Changes to a minibinder against the sigma factor RpoE

The target is RNA polymerase sigma factor RpoE from Cellvibrionales, possibly a single domain of it.

Target sequence: MIDQTTSNVTDCQLLSRVKKGDKRAFELIVIKYQQKVQNSLTRFIKDQDELNDLTQEVFIKVYKAISAFRGDSQFYTWLHRIALNTAKNHLVAKSRRPPTSDIQVSDAENYKSFYQLHNIDTPENILFCEQLDQILKETVRQLPEDLRCVISLRENKDLSYEEIAKIMGCPTGTVRSRLFRAREILDEKIKTLLNDR

Starting binder sequence: SRELEHRMMQSILSFFRYVLQRFRRIAAKIPGEGARRLVAQIDDLIAQIDAALAMDYRGIRARFEELQRRFAEALDELLRLLKAQ

Folding the sequences together gives this model.
Amino acid sequence: MIDQTTSNVTDCQLLSRVKKGDKRAFELIVIKYQQKVQNSLTRFIKDQDELNDLTQEVFIKVYKAISAFRGDSQFYTWLHRIALNTAKNHLVAKSRRPPTSDIQVSDAENYKSFYQLHNIDTPENILFCEQLDQILKETVRQLPEDLRCVISLRENKDLSYEEIAKIMGCPTGTVRSRLFRAREILDEKIKTLLNDR
Amino acid sequence: SRELEHRMMQSILSFFRYVLQRFRRIAAKIPGEGARRLVAQIDDLIAQIDAALAMDYRGIRARFEELQRRFAEALDELLRLLKAQ
Repeated sequence: MIDQTTSNVTDCQLLSRVKKGDKRAFELIVIKYQQKVQNSLTRFIKDQDELNDLTQEVFIKVYKAISAFRGDSQFYTWLHRIALNTAKNHLVAKSRRPPTSDIQVSDAENYKSFYQLHNIDTPENILFCEQLDQILKETVRQLPEDLRCVISLRENKDLSYEEIAKIMGCPTGTVRSRLFRAREILDEKIKTLLNDR
Repeated sequence: SRELEHRMMQSILSFFRYVLQRFRRIAAKIPGEGARRLVAQIDDLIAQIDAALAMDYRGIRARFEELQRRFAEALDELLRLLKAQ
């Protein structure tokens, strides 16, 4: 109880100082909350470098928005909303961005290199697996944004239809229909590649 | 090194699993007993890949060549079924 009361007073004092332009007070806020913010984001982001970048982005946004905090909630509650929105925007933006050739090529090159070392499969099948990888990546890149976002959010992680719906700002039925459509487009591209073989 | 080879096998098996999910949906739309058998084979193969991905280096390495062979067989059978359409 005393610790909780002291913590609330400390946040109020620090926030007052930050609003007056005291950058040292903001550094203390970062020290106090950095680990809590990062812990809350691990559900969505597993890569440590990505987590570090997002945590930094959160506190930049908090610094810019701190004058708008009216104290109608606990400071951490308000901060946590910014953290979740930052993660949401990151996941949506990541699903829009075309894969870099370095990342996507490394998967195909690993497959080719491993088969050559172990001589397990035919050159024709190695080439075809490279074509599969390329067409899948290109097809996802070329999907309409709403379809690309939904299939990326669903297939890259453990997000439910309801969680995706909240992120996308749409009904769960819309998530379901967009997933169906995105999957049909991918399956059609694969079927076309298989038929041309 | 073992660490590099382990990561390569994990990456390749993850790719196989992703492609097999597409193959399954395509095969499920083909009428006939051959396609139903292929769907069942793909389901079992995905399950075996998921089991292997949960293993350490030795576990994956022991299973990797068999999983590759089964992937190639599923691909060949799907191609055969599609050409028969």

All structures here, and all verdicts on whether a change helps, harms or preserves binding, are computed rather than measured.

1. Q: The starting binder is the first template. What happens when its helix 3 takes two changes, Gln68 to Asn and Leu79 to Arg? A: The pair ranks better and becomes the template. Gln68 only grazes the target's Phe114 and Tyr115, whereas Asn68 hydrogen bonds to target Tyr115, Thr122, Asn125 and the backbone of Asp121. Arg79 keeps contact with target Leu194 and adds a hydrogen bond to its backbone. The new polar contacts probably help, but the binder also shifts position, and neither change can be credited alone.

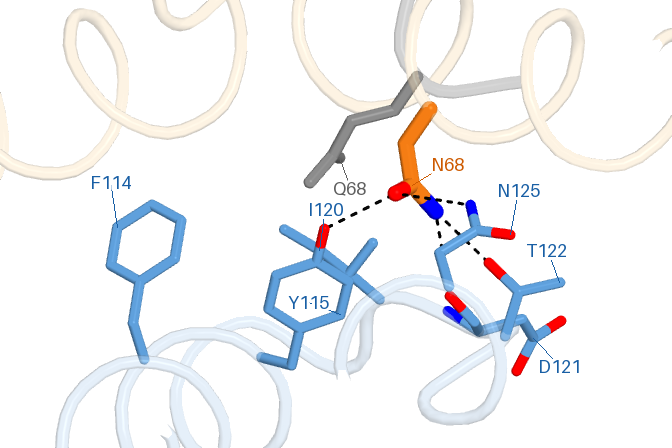
Gln68 to Asn, with the old side chain in gray, the new in orange, and target residues including Tyr115, Asp121, Thr122 and Asn125 in blue. Each close-up shows one of several predicted models, with close polar atoms joined by dashes; the text goes by what most predictions agree on, which may be fewer bonds.

2. Q: How does the binder fare with Glu5 to Val in helix 1? A: It ranks worse, so the template stays. Both side chains rest against target Phe114, but valine cannot make the glutamate's hydrogen bond to target His118. The binder's Arg61 loses its bond to that histidine too, suggesting that His118 benefits from a polar partner.

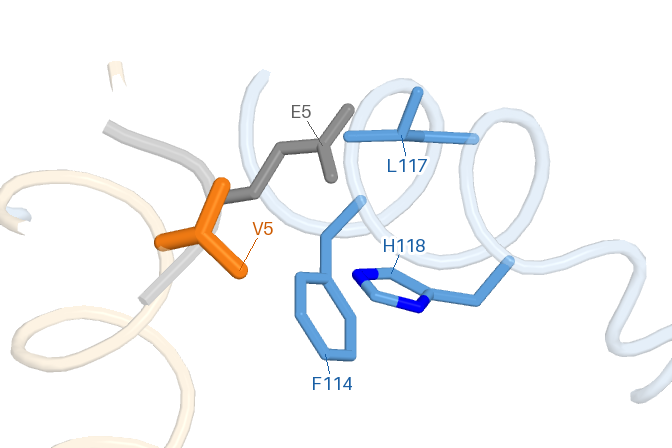
Glu5 to Val beside target Phe114, Leu117 and His118.

3. Q: What does Ser11 to Ala do in the binder's helix 1? A: Predicted binding is about the same, and the change is not kept. Either residue only brushes target Ile103 and Tyr111, so the hydroxyl seems to contribute little in this template.

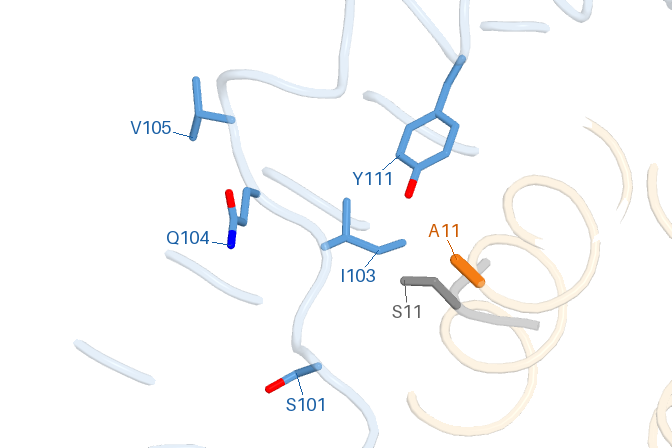
Ser11 to Ala, with target residues including Ile103 and Tyr111.

4. Q: What follows from Leu4 to Ala, near the start of the binder's helix 1? A: The ranking is essentially unchanged, and the template keeps leucine. Neither residue has a lasting contact with the target, so trimming the side chain takes nothing evident from the interface.

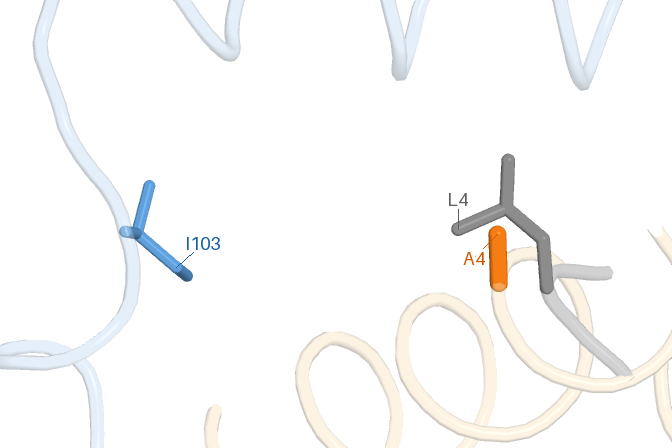
Leu4 to Ala, shown with target Ile103.

5. Q: What is the effect of Tyr18 to Gln, midway along the binder's helix 1? A: It is predicted to diminish binding greatly and is dropped. Tyr18 lies against target Leu136, a hydrophobic contact that the smaller, polar glutamine may be unable to replace. The variant cannot be placed reliably on the target, so its contacts are unknown.

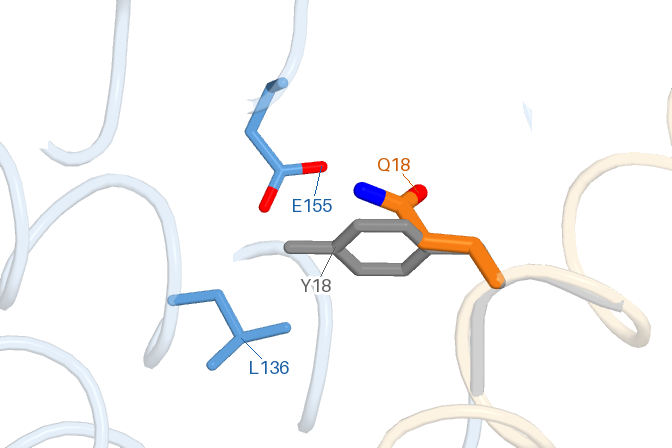
Tyr18 to Gln, overlaid on the template's pose, with target Leu136 and Glu155.

6. Q: How does Phe71 to Val in the binder's helix 3 compare with the template? A: It ranks far worse, and phenylalanine stays. The ring reaches target Asn125 and Cys129, while valine holds no stable target contact. The binder's Phe16 also loses touch with both residues, so the ring may support this whole patch of packing.

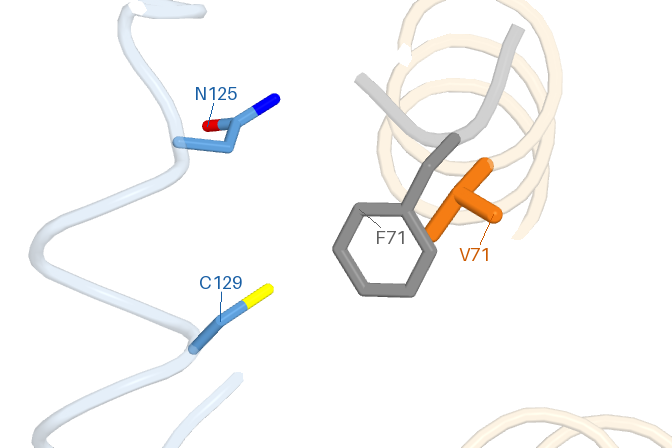
Phe71 to Val opposite target Asn125 and Cys129.

7. Q: What if the binder takes Arg17 to Tyr in helix 1 and Arg61 to Ala in helix 3? A: The pair ranks about level with the template and is not adopted. Arg17 has no regular target partner, and Tyr17 merely skims target Lys157. Ala61 gives up the arginine's packing and hydrogen bond with target His118. That bond appears dispensable here, though compensation within the pair cannot be excluded.

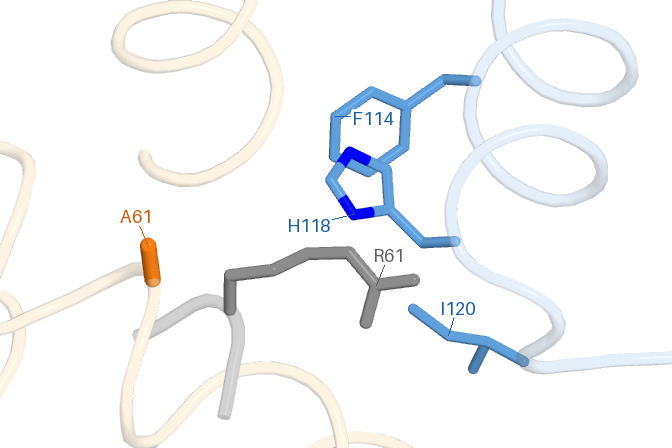
Arg61 to Ala, with target Phe114, His118 and Ile120.

8. Q: Where does Ile26 to Tyr, in the binder's helix 1, rank? A: It ranks far worse and is set aside. Ile26 sits against target Asp187, Ile190 and Lys191. Tyrosine keeps these partners, adds target Leu194 and hydrogen bonds to the target backbone, while the binder's Arg79 stops packing against Leu194. The larger ring may crowd the site, but the contacts do not explain so large a drop.

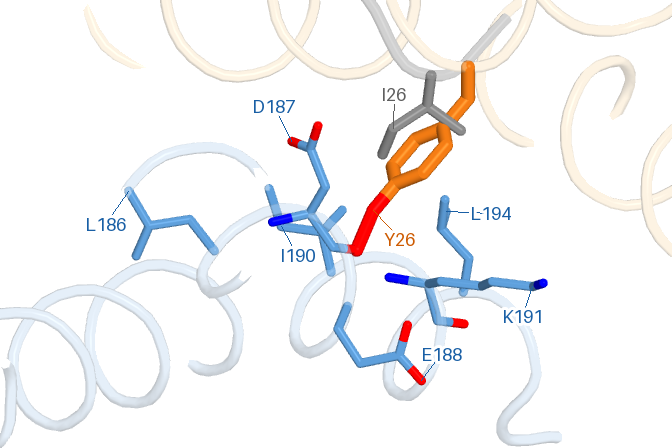
Ile26 to Tyr among target residues including Asp187, Ile190, Lys191 and Leu194.

9. Q: What comes of Leu4 to Val in the binder's helix 1? A: Predicted binding holds roughly steady, and the template is retained. Like leucine and alanine, valine forms no persistent target contact, which fits a position outside the interface.

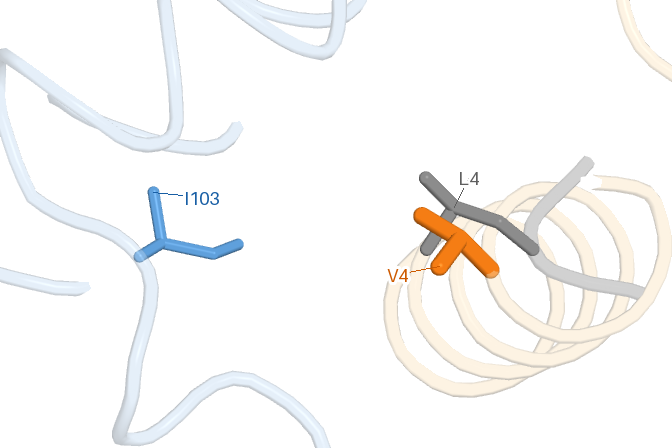
Leu4 to Val, shown with target Ile103.

10. Q: How does the binder respond to Phe71 to Asn in helix 3? A: The change is predicted to diminish binding and is not kept. Asparagine loses the ring's contact with target Cys129 and only just reaches target Asn125. It costs less than valine, perhaps because it retains that faint contact, but neither small residue seems able to fill the ring's place.

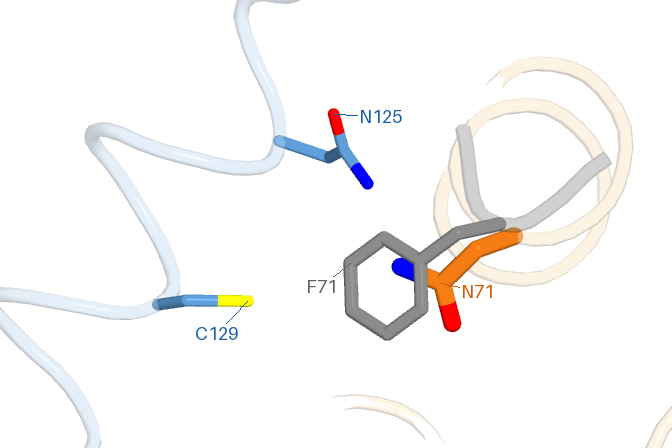
Phe71 to Asn opposite target Asn125 and Cys129.

11. Q: What does Lys29 to Tyr do, toward the end of the binder's helix 1? A: It ranks far worse, leaving the template in place. Lys29 has only a glancing contact with target Asp187, and the variant yields no trustworthy bound structure. A positive charge near the aspartate may be useful, but so slight a contact leaves the size of the loss unexplained.

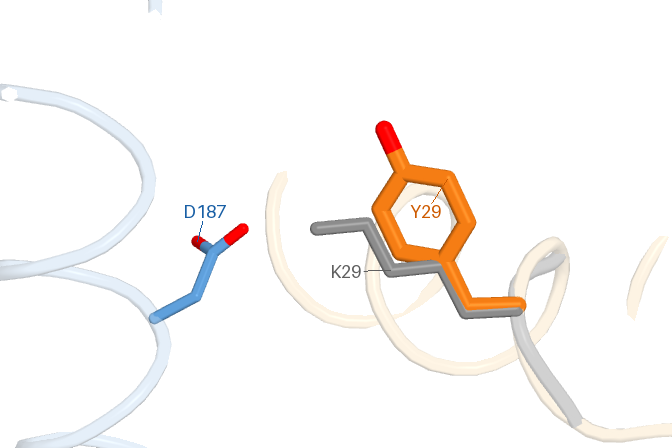
Lys29 to Tyr, overlaid on the template's pose, with target Asp187.

12. Q: What happens with Met8 to Gln and Phe23 to Lys, both in the binder's helix 1? A: Together they are predicted to diminish binding sharply, and both are dropped. In the template, Met8 nestles against target Asn110, Tyr111 and Phe114, and Phe23 against target Phe128 and Leu194. The variant's placement is too uncertain to show contacts. Polar side chains probably suit these largely hydrophobic patches poorly, though this trial cannot divide the blame.

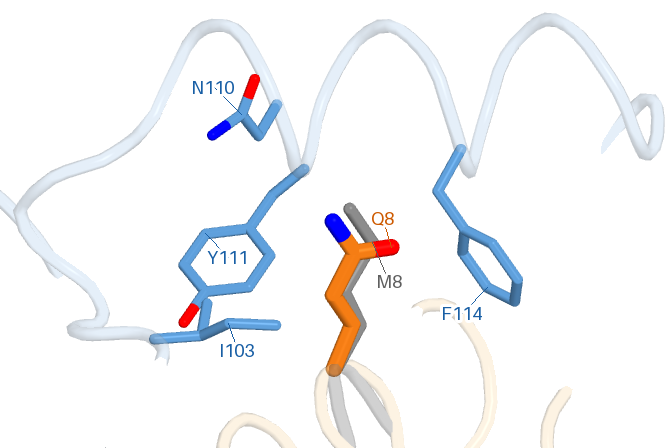
Met8 to Gln, overlaid on the template's pose, with target Ile103, Asn110, Tyr111 and Phe114.

13. Q: How does the binder fare with Val19 to Tyr in helix 1 and Arg61 to Val in helix 3? A: It ranks worse, and the template stands. Val19 touches target Leu132, while tyrosine also reaches target Cys129 and Leu136 and hydrogen bonds to target Asp133. However, Val61 loses target His118, and the binder's Phe16 and Phe23 lose packing. Similar losses are tolerated in trial 7, so the tyrosine's bulk is a suspect, but its effect is not isolated.

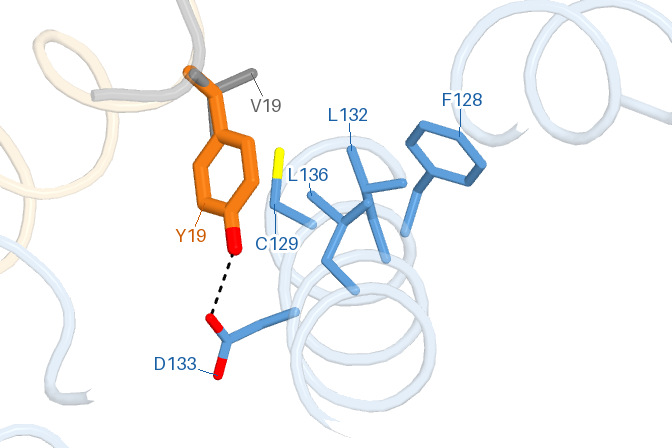
Val19 to Tyr, with target Phe128, Cys129, Leu132, Asp133 and Leu136.

14. Q: What is the result of Met9 to Tyr in the binder's helix 1 with Phe64 to His in helix 3? A: The pair is predicted to diminish binding and is not adopted. Position 9 meets target Phe114 either way. Phe64 spans target Phe114, Tyr115 and Ile120, whereas histidine retains only Ile120. Lost aromatic packing is a plausible cause, although Tyr9 may contribute.

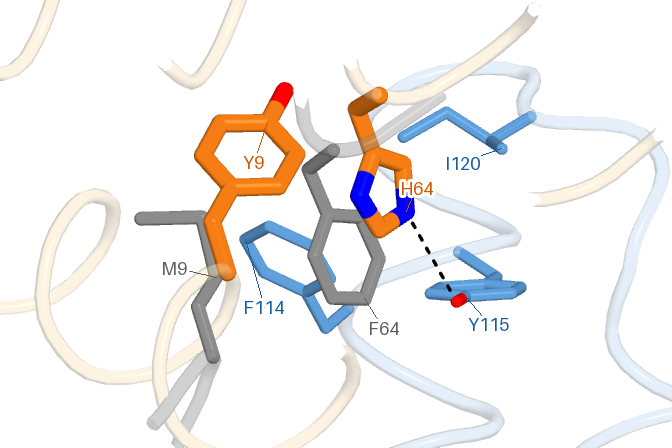
Phe64 to His and Met9 to Tyr around target Phe114, Tyr115 and Ile120.

15. Q: What does Ala72 to His do in the binder's helix 3? A: It is predicted to boost binding and enters the template. Alanine touches target Thr122, while histidine hydrogen bonds to target Asp121 and leans on target Asn125. A larger polar side chain seems to suit this polar patch. The binder also resettles, gaining packing at its Ile12 and Phe15 and losing some at Phe16, so the benefit may not be purely local.

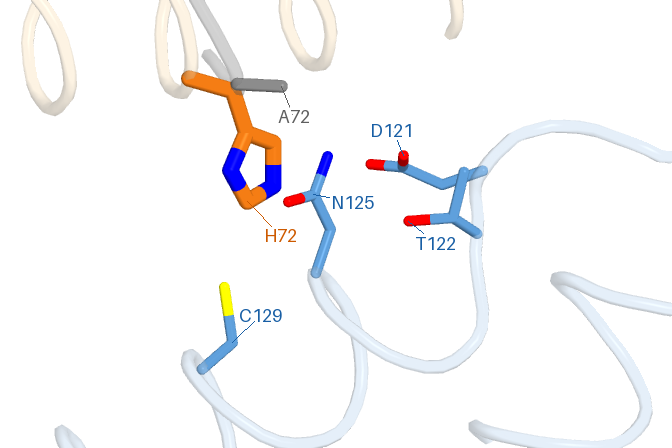
Ala72 to His, with target Asp121, Thr122, Asn125 and Cys129.

16. Q: How does Arg22 to Ile, in the binder's helix 1, compare with the template? A: It ranks better and is carried forward. Arginine forms a salt bridge with target Glu155 and touches target Ile190. Isoleucine gives up the bridge but fits against target Leu136, Asp187 and Ile190, and the binder's Tyr18 now meets Glu155. Compact hydrophobic packing apparently outweighs the charge pair.

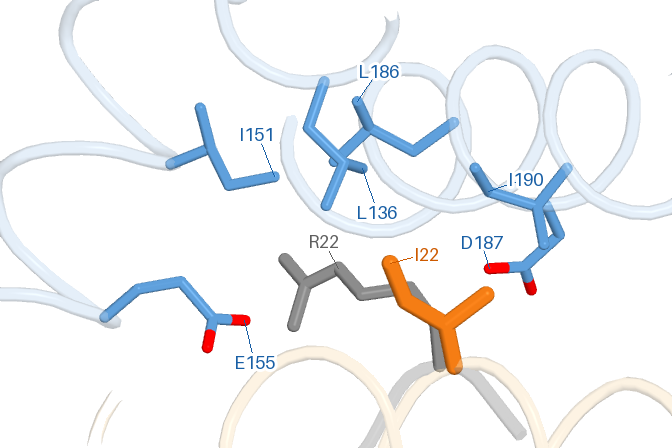
Arg22 to Ile among target residues including Leu136, Glu155, Asp187 and Ile190.

The best design overall carries Arg22 to Ile, Gln68 to Asn, Ala72 to His and Leu79 to Arg. It ranks far better than the start, and its interface is predicted with confidence.

Final binder sequence: SRELEHRMMQSILSFFRYVLQIFRRIAAKIPGEGARRLVAQIDDLIAQIDAALAMDYRGIRARFEELNRRFHEALDELRRLLKAQ

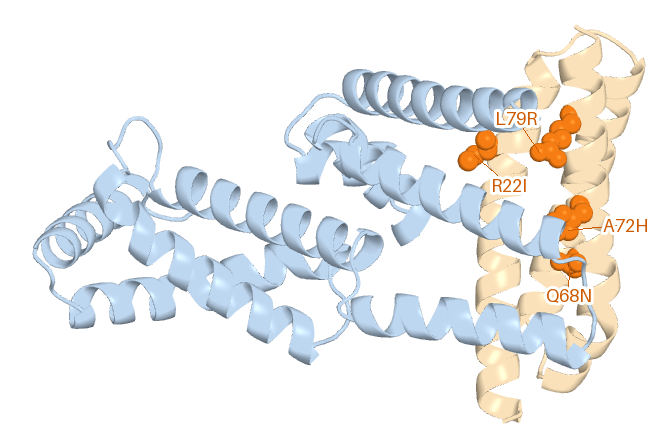
The final complex, with the target in pale blue, the binder in pale orange and side chains that differ from the start as orange spheres.

Against this target, the predictions favor broad hydrophobic packing from binder helices 1 and 3. The binder's Met8, Met9, Ile12 and Phe64 cover the aromatic patch of target Tyr111, Phe114 and Tyr115. Its Phe15 and Tyr18 lay rings along the target's Cys129 to Leu136 stretch, while its Ile22, Phe23, Ile26, Leu78 and Leu82 gather around target Ile190 and Leu194. Polar side chains are favored where they can hydrogen bond: binder Glu5 with target His118, binder Asn68 (tested only alongside Arg79) with target Tyr115 and Asp121, and binder His72 with target Asp121.

Binder positions 4 and 11, and 17 and 61 as a pair, tolerate the changes made in trials 3, 4, 7 and 9. The predictions disfavor valine at binder position 5, smaller residues in place of the rings at 18 and 71, and polar residues at 8 and 23 together. They also disfavor tyrosine at 26 or 29, and at 19 when paired with Val61, even where it adds contacts. What they favor is a side chain matched to its site in both size and polarity.